# Shaping a nanobody against an ester cyclase

The target is an ester cyclase from a Caldilineaceae bacterium, and the sequence used here may be one domain of the protein. The site of interest combines several loops with a helix near the C-terminus.

Target sequence: MCCIELYWAAWHGHDAQALVSLYALDGVYQDPLTDKPLKGMAIGTHACTFWEALPDLRFALTETLRADGLIAVTWTLNGVCTGMWQGVPPSGRTICLPGATHFQIVQRRIRSVQSYFDVKTLLEQLDF

The binder is a nanobody (VHH) of 125 residues.

Starting sequence: EVQLVESGGGLVEAGGSLRLSCVASGLILRYVRSAWFRQVPGQEREFVSHITNLDAKTYYADSVKGRFTISRDNAKNAMYLQMNELKPDDTAVYYCAALARRSGDISIPANIQFWGQGTQVTVSS

The predicted pose of the binder on its target:
Amino acid sequence: MCCIELYWAAWHGHDAQALVSLYALDGVYQDPLTDKPLKGMAIGTHACTFWEALPDLRFALTETLRADGLIAVTWTLNGVCTGMWQGVPPSGRTICLPGATHFQIVQRRIRSVQSYFDVKTLLEQLDF
Amino acid sequence: EVQLVESGGGLVEAGGSLRLSCVASGLILRYVRSAWFRQVPGQEREFVSHITNLDAKTYYADSVKGRFTISRDNAKNAMYLQMNELKPDDTAVYYCAALARRSGDISIPANIQFWGQGTQVTVSS
Repeated sequence: MCCIELYWAAWHGHDAQALVSLYALDGVYQDPLTDKPLKGMAIGTHACTFWEALPDLRFALTETLRADGLIAVTWTLNGVCTGMWQGVPPSGRTICLPGATHFQIVQRRIRSVQSYFDVKTLLEQLDF
Repeated sequence: EVQLVESGGGLVEAGGSLRLSCVASGLILRYVRSAWFRQVPGQEREFVSHITNLDAKTYYADSVKGRFTISRDNAKNAMYLQMNELKPDDTAVYYCAALARRSGDISIPANIQFWGQGTQVTVSS
């Protein structure tokens, strides 16, 4: 099974342990909401904040580009904000947030994941 | 649980300066609008200053413009009010406030979702 297929399966299954296990020991995750690159269980904790806010969260994948161990995926993040997000009460709003994720894979383990999306768009969709 | 905790109040002579701090927990200030209000006993809470989410644009009541500066430190999840050229009329309890909605005028106390406990500022002549 492709490492990338397992990545999205872990996100959709709300499986923090499975998600973290895909990373190399020194593997990192970063997106516009992180202050710094995350390692280990901090990656899982970060994902849990999304799962709490968006219990029905799903990435709809649109395009995948592969060049050896470099993979880029475009997607739309969908869900309804029915849970708390980082201390802010749920808006009940539906989100449909376009974005992209860049993977660097080495020896079948994730060396880095960088997600890209517009934070202002996200906040506006959450009614912030 | 959202908590806003003010500090830095005290007694100061007219013309002096104070810096107020507001540290937030359970709420990320970068994602919400936040503000300072003040209240003299027997009066309604008065808007002092606010700072927007993300781009950190600042606004001030006319009575404090040019003397007070609001700022935010995203790494510390803290908001500050630097108060210079203090006057006896600035004597009040100062409150940290936050509004996590796009709608609503943040300068109106009734629209505020979260309040701090307040810190006393006393300016003597």

Residues are numbered sequentially along each chain, without an antibody numbering scheme. The target's helix contributes V119, K120, L123 and E124 to the site. Its loops contribute L33, D35, the stretch from W85 to S91, and the terminal D127 and F128.

All structures and changes in binding described here are computed, and none is confirmed by measurement. Each mutant is made from, and compared with, the working design, meaning the best design so far.

## The CDR1 loop

Is L27->V/Y31->A/V32->W/F114->Y in the binder predicted to harm or help the complex? To harm it. The first three substitutions lie in CDR1, shrinking two side chains and enlarging another, while the fourth adds a hydroxyl in CDR3. Neither the starting design nor this mutant can be placed reliably on the target, so contacts cannot explain the result. The starting sequence remains the working design.

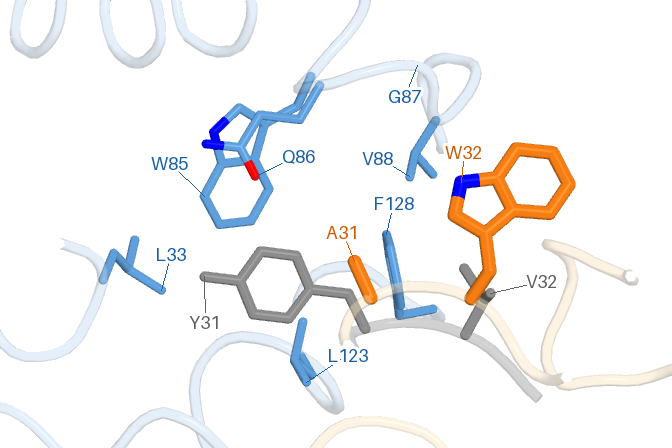
Binder substitutions Y31->A/V32->W, with old side chains in gray, new ones in orange, and target residues including L33, W85, V88, L123 and F128 in blue. Only one of the repeated predictions is pictured each time, with dashes for its possible hydrogen bonds; some don't hold up in repeat predictions, and the text doesn't count them.

Is R30->Y, in CDR1, likely to be harmful to binding? Yes, it is predicted to be harmful. A flexible, positively charged side chain gives way to a neutral aromatic one. The binding geometry is uncertain both before and after, so no particular contact can be blamed, and R30 stays.

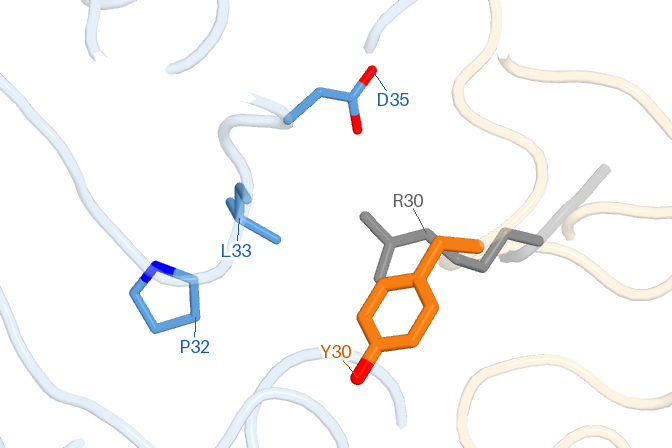
Binder substitution R30->Y with target residues P32, L33 and D35.

Suppose G26->T is swapped into CDR1. Would that be an upgrade for binding? Yes, a predicted upgrade. The nanobody now adopts a well-defined position, with T26 resting against target Q86 and hydrogen bonding to its backbone. Threonine offers a hydroxyl and is less flexible than glycine, and either property may help settle the loop. This mutant becomes the working design.

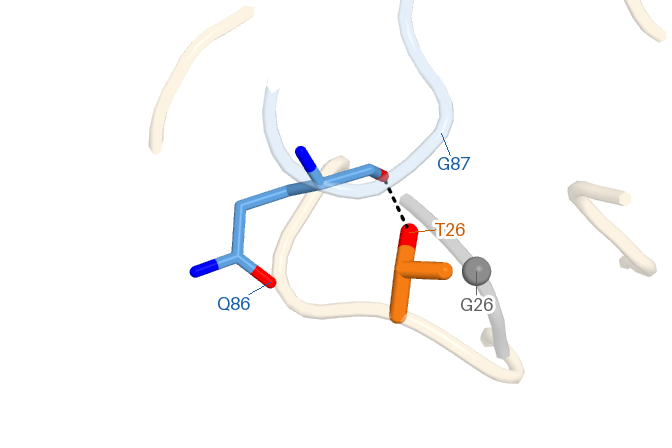
Binder substitution G26->T with target residues Q86 and G87.

## Around the target's helix

Is predicted binding increased, decreased or unchanged by L54->P in CDR2? Decreased. Binder L54 lies against V119, K120 and L123 on the target's helix, whereas proline reaches V119 and K120 but misses L123. Losing that hydrophobic contact probably matters, and proline may also constrain the loop unfavorably. L54 is retained.

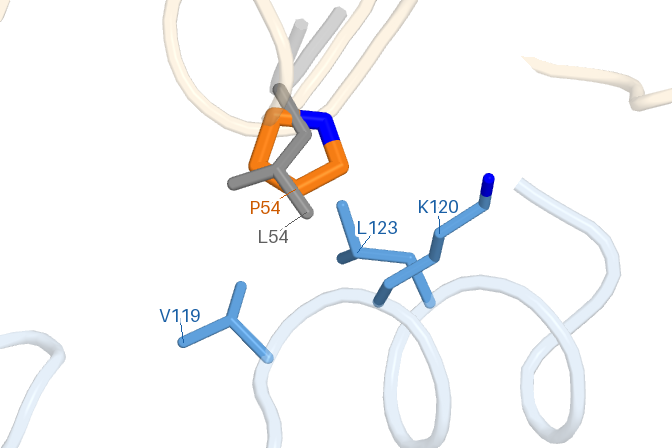
Binder substitution L54->P with target residues V119, K120 and L123.

Is D55->E/K57->D/G104->L/I108->D harmful or helpful to the modelled complex? Helpful. In CDR2, D55 has no lasting contact with the target, but the longer E55 forms a salt bridge with target K120. Binder position 57 in CDR2 and positions 104 and 108 in CDR3 make no stable contact before or after. Elsewhere, binder V32 now meets target F128, binder R101 meets target S91, and the backbone of binder R102 gains a hydrogen bond to target D127.

The salt bridge is a plausible contributor, but no substitution is tested alone, so the credit belongs to the group. All four enter the working design.

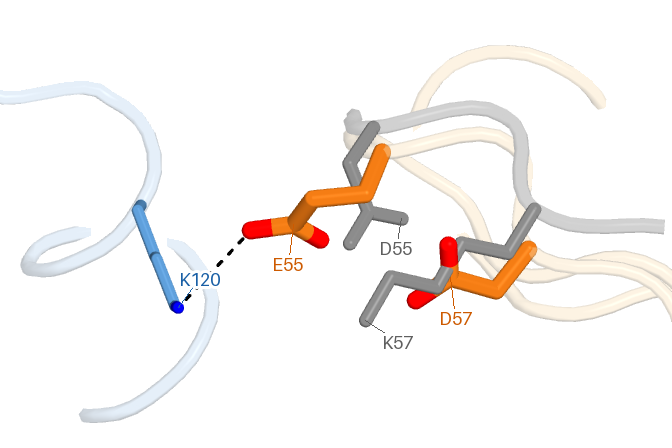
Binder substitutions D55->E/K57->D with target residue K120.

Is Y31->F, in CDR1, likely to harm binding? No, it is predicted to be roughly neutral. Binder Y31 contacts target L123, and phenylalanine keeps that contact while adding target L33 and W85. An aromatic ring seems to suit this hydrophobic patch with or without a hydroxyl, though the added contacts bring no clear benefit. The working design keeps Y31.

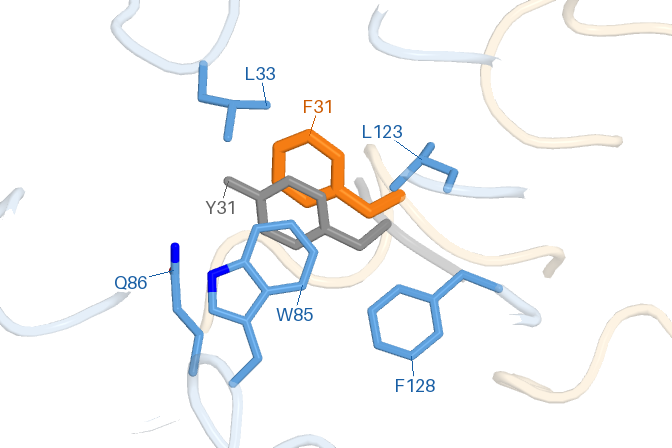
Binder substitution Y31->F with target residues including L33, W85 and L123.

## CDR3, its neighboring loops and the target's C-terminus

Suppose A100->L is made in CDR3. Would binding be expected to improve? No, this is a predicted downgrade. Binder A100 touches target F128, and leucine extends to target V88 and P89 as well. Binder R101 gains a salt bridge with target D127 but loses its hydrogen bond to the backbone of target P90. Binder T26 also loses its bond to target Q86, and framework residue V2 leaves target G87. The larger side chain may displace the rest of the interface, and A100 stays.

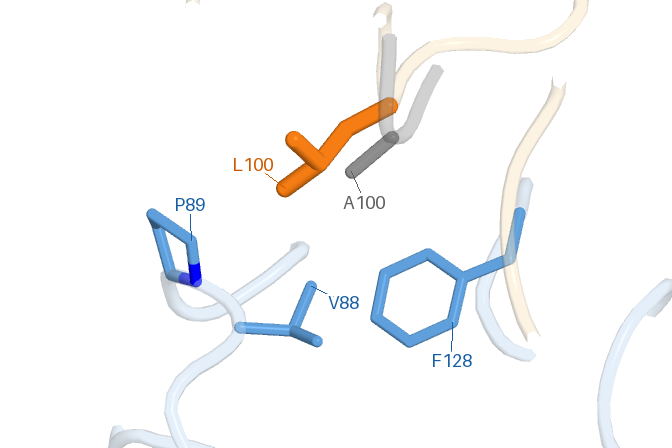
Binder substitution A100->L with target residues V88, P89 and F128.

Does L27->F/R101->G/R102->I/S103->N leave predicted binding increased, decreased or unchanged? Greatly decreased. In the working design, L27 in CDR1 leans on target Q86. In CDR3, R101 engages target P90 and S91, while S103 only grazes target D127. Binder R102 lies along target E124, D127 and F128, with a salt bridge to E124 and backbone hydrogen bonding to D127.

The mutant has no reliable placement on the target and is set aside. Removing both arginines is a likely cause, although the four substitutions cannot be separated here.

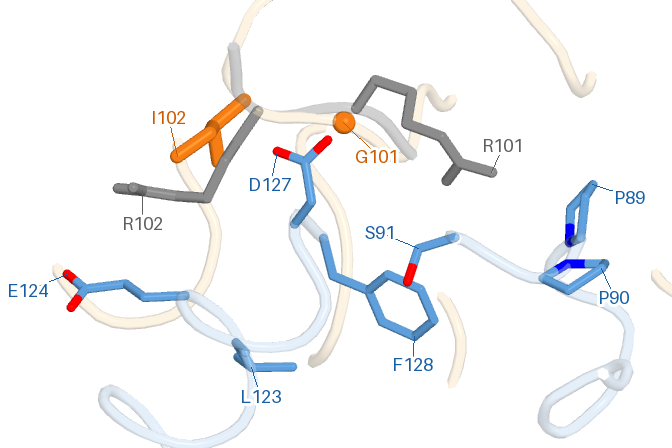
Binder substitutions R101->G/R102->I with target residues including P90, S91, E124, D127 and F128.

Is Y31->R/V32->I/L54->Y/S103->D, spanning all three CDRs, expected to harm or help the complex? To harm it. Binder R31 only brushes target V119 and L123, where tyrosine sits against L123. Binder I32 keeps target F128 but loses V88, binder Y54 keeps target K120 and L123 but loses V119, and binder D103 gives up serine's faint contact with target D127.

Binder L27 shifts from target Q86 to L33, binder I28 gains target W85 and Q86, and binder R101 leaves target P90 and S91. A poorer hydrophobic fit may contribute, but no single substitution can be blamed. None is carried forward.

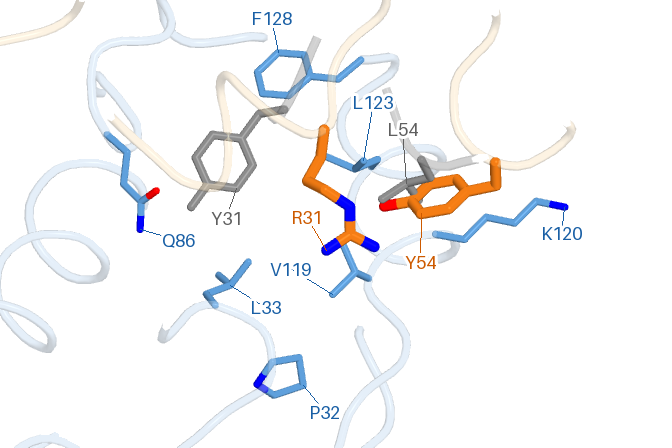
Binder substitutions Y31->R/L54->Y with target residues including L33, V119, K120 and L123.

Is R101->L, in CDR3, likely to be harmful to binding? Yes, the prediction is unfavorable. Leucine keeps the contact with target S91 and adds F128, but its side chain cannot replace arginine's hydrogen bond to the backbone of target P90. Binder T26 loses its bond to target Q86, binder L27 leaves that same residue, and binder V32 leaves target F128. The effect thus appears to spread into CDR1, and R101 stays.

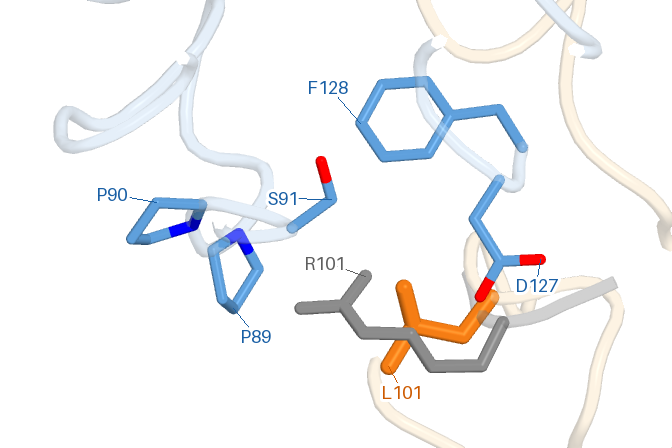
Binder substitution R101->L with target residues including P90, S91 and F128.

Suppose the substitution is R101->I instead. Would that be an upgrade? No, a computed downgrade. Isoleucine lacks arginine's contacts with target P90 and S91 and merely skims D127. Binder T26 and L27 again lose their respective hydrogen bond and contact with target Q86, and binder I28 parts from target V88. Together, the leucine and isoleucine mutants suggest that this position benefits from a long, polar side chain. The working design is unchanged.

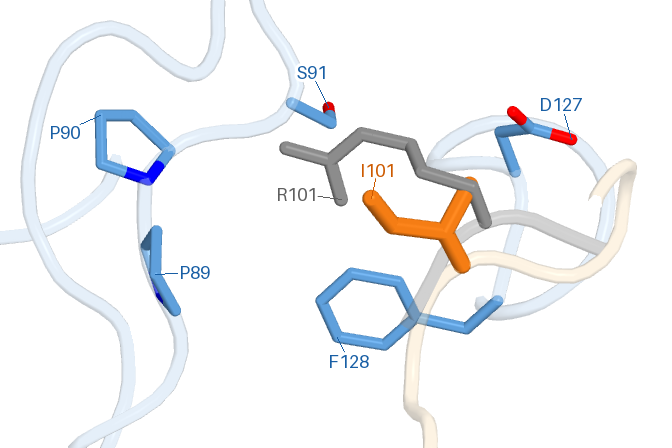
Binder substitution R101->I with target residues including P90, S91 and D127.

## The target's acidic residues

Is modelled binding increased, decreased or unchanged by R30->L in CDR1? Decreased. Binder R30 forms a salt bridge with target D35, whereas leucine finds no lasting partner. The binder also loses the T26 hydrogen bond and L27 contact with target Q86, and the R102 salt bridge with target E124. A need for positive charge near D35 would fit both this result and the earlier R30->Y. Arginine is kept.

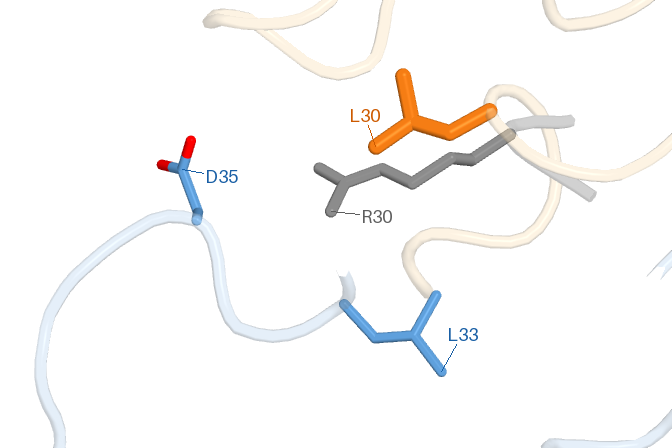
Binder substitution R30->L with target residues L33 and D35.

Is R102->W, in CDR3, harmful or helpful to the predicted complex? Harmful. Tryptophan preserves the contact and backbone hydrogen bonding with target D127, but loses the contacts with target E124 and F128, including the E124 salt bridge. Arginine's flexible, charged side chain probably suits this acidic stretch better than a rigid ring does. R102 remains.

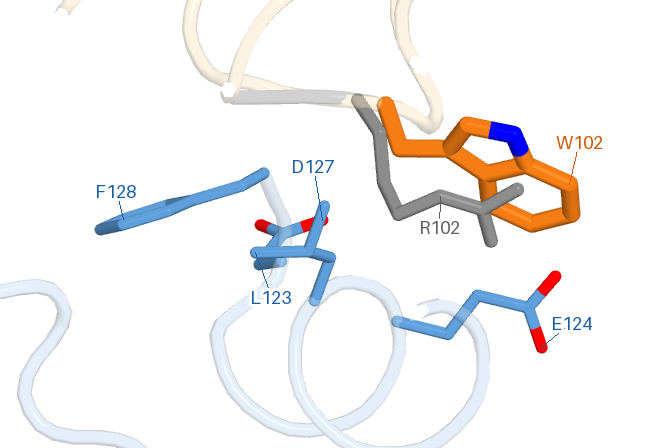
Binder substitution R102->W with target residues L123, E124, D127 and F128.

## CDR1 and the target loop around Q86

Is L27->S/R30->K/Y31->E/S103->D likely to harm binding? Yes, and the predicted loss is large. In CDR1, S27 replaces leucine's contact with target Q86 with hydrogen bonds to Q86 and the backbone of target L33. Binder K30 preserves the salt bridge with target D35, and binder I28 gains target L33, W85 and Q86.

However, binder E31 lays a charged side chain against target V119 and L123, where tyrosine offers L123 a ring. In CDR3, D103 replaces a neutral serine with a negative charge near target D127. The binder also loses its hydrogen bonds from T26 and R101, and the L54 contact with target V119. Poorly placed charges may outweigh the new bonds, though no substitution is isolated. The mutant is dropped.

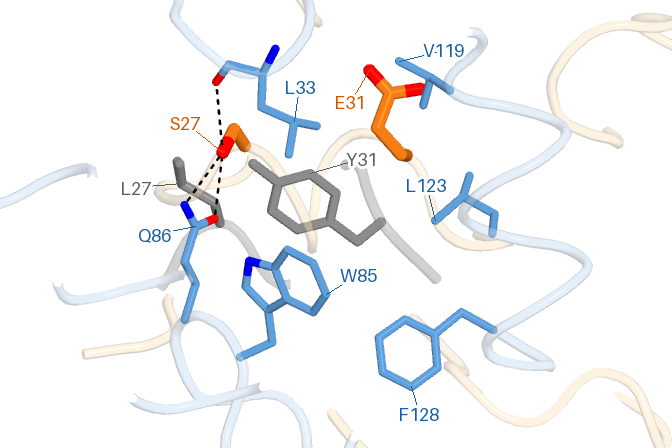
Binder substitutions L27->S/Y31->E with target residues including L33, Q86, V119 and L123.

Suppose I28->T is swapped into CDR1. Would that be an upgrade for binding? Yes, a large predicted upgrade. Isoleucine rests against target V88, whereas threonine hydrogen bonds to target Q86 through its backbone and side chain. Binder Y31 also gains Q86, and binder A100 and F114 now meet V88. In exchange, binder T26 loses its bond to Q86, binder R102 loses a backbone hydrogen bond to target D127, and binder F114 leaves target P89.

The smaller, polar residue may anchor CDR1 to the glutamine while letting CDR3 cover the valine. This mutant becomes the working design.

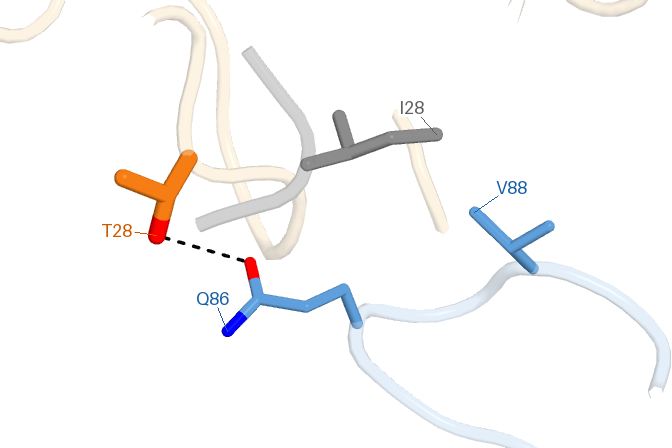
Binder substitution I28->T with target residues Q86 and V88.

## The whole interface

The best design overall carries G26->T/I28->T/D55->E/K57->D/G104->L/I108->D. It is predicted to bind far better than the starting design, and its interface is modelled with confidence.

Final sequence: EVQLVESGGGLVEAGGSLRLSCVASTLTLRYVRSAWFRQVPGQEREFVSHITNLEADTYYADSVKGRFTISRDNAKNAMYLQMNELKPDDTAVYYCAALARRSLDISDPANIQFWGQGTQVTVSS

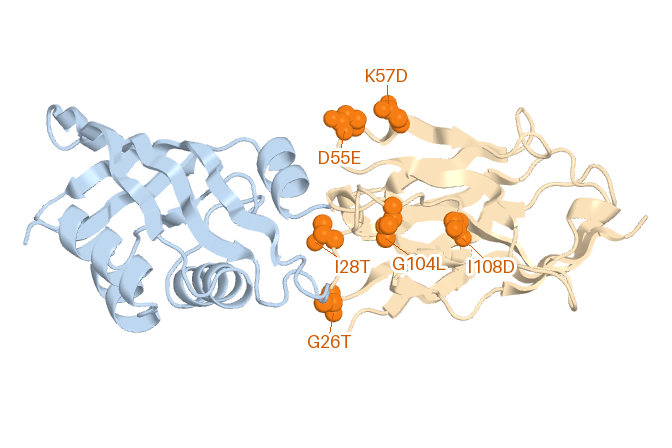
The whole final complex, with the target in pale blue, the binder in pale orange, and side chains that differ from the start as orange spheres.

## What this target wants from a binder

In CDR1, the predictions favor a small hydrogen-bonding residue at 28 for target Q86, a positive charge at 30 for target D35, and an aromatic ring at 31 for target L33, W85 and L123. Binder V32 supplies a compact contact with target F128. Threonine is favored over glycine at 26, although its hydrogen bond does not persist in the final design.

In CDR2, they favor leucine at 54 against target V119, K120 and L123. Glutamate at 55 pairs with K120, but its benefit is seen only within a group of substitutions.

In CDR3, they favor a small residue at 100 against target V88 and F128, with binder F114 also covering V88. Arginine is preferred at 101, beside target S91 and D127, and at 102, along target E124, D127 and F128.

The predictions argue against proline at 54, leucine's bulk at 100, and hydrophobic replacements for the arginines at 30, 101 and 102. Less directly, they disfavor charge at 31 and an acid at 103. Throughout, a new local contact needs to be weighed against what the rest of the interface loses.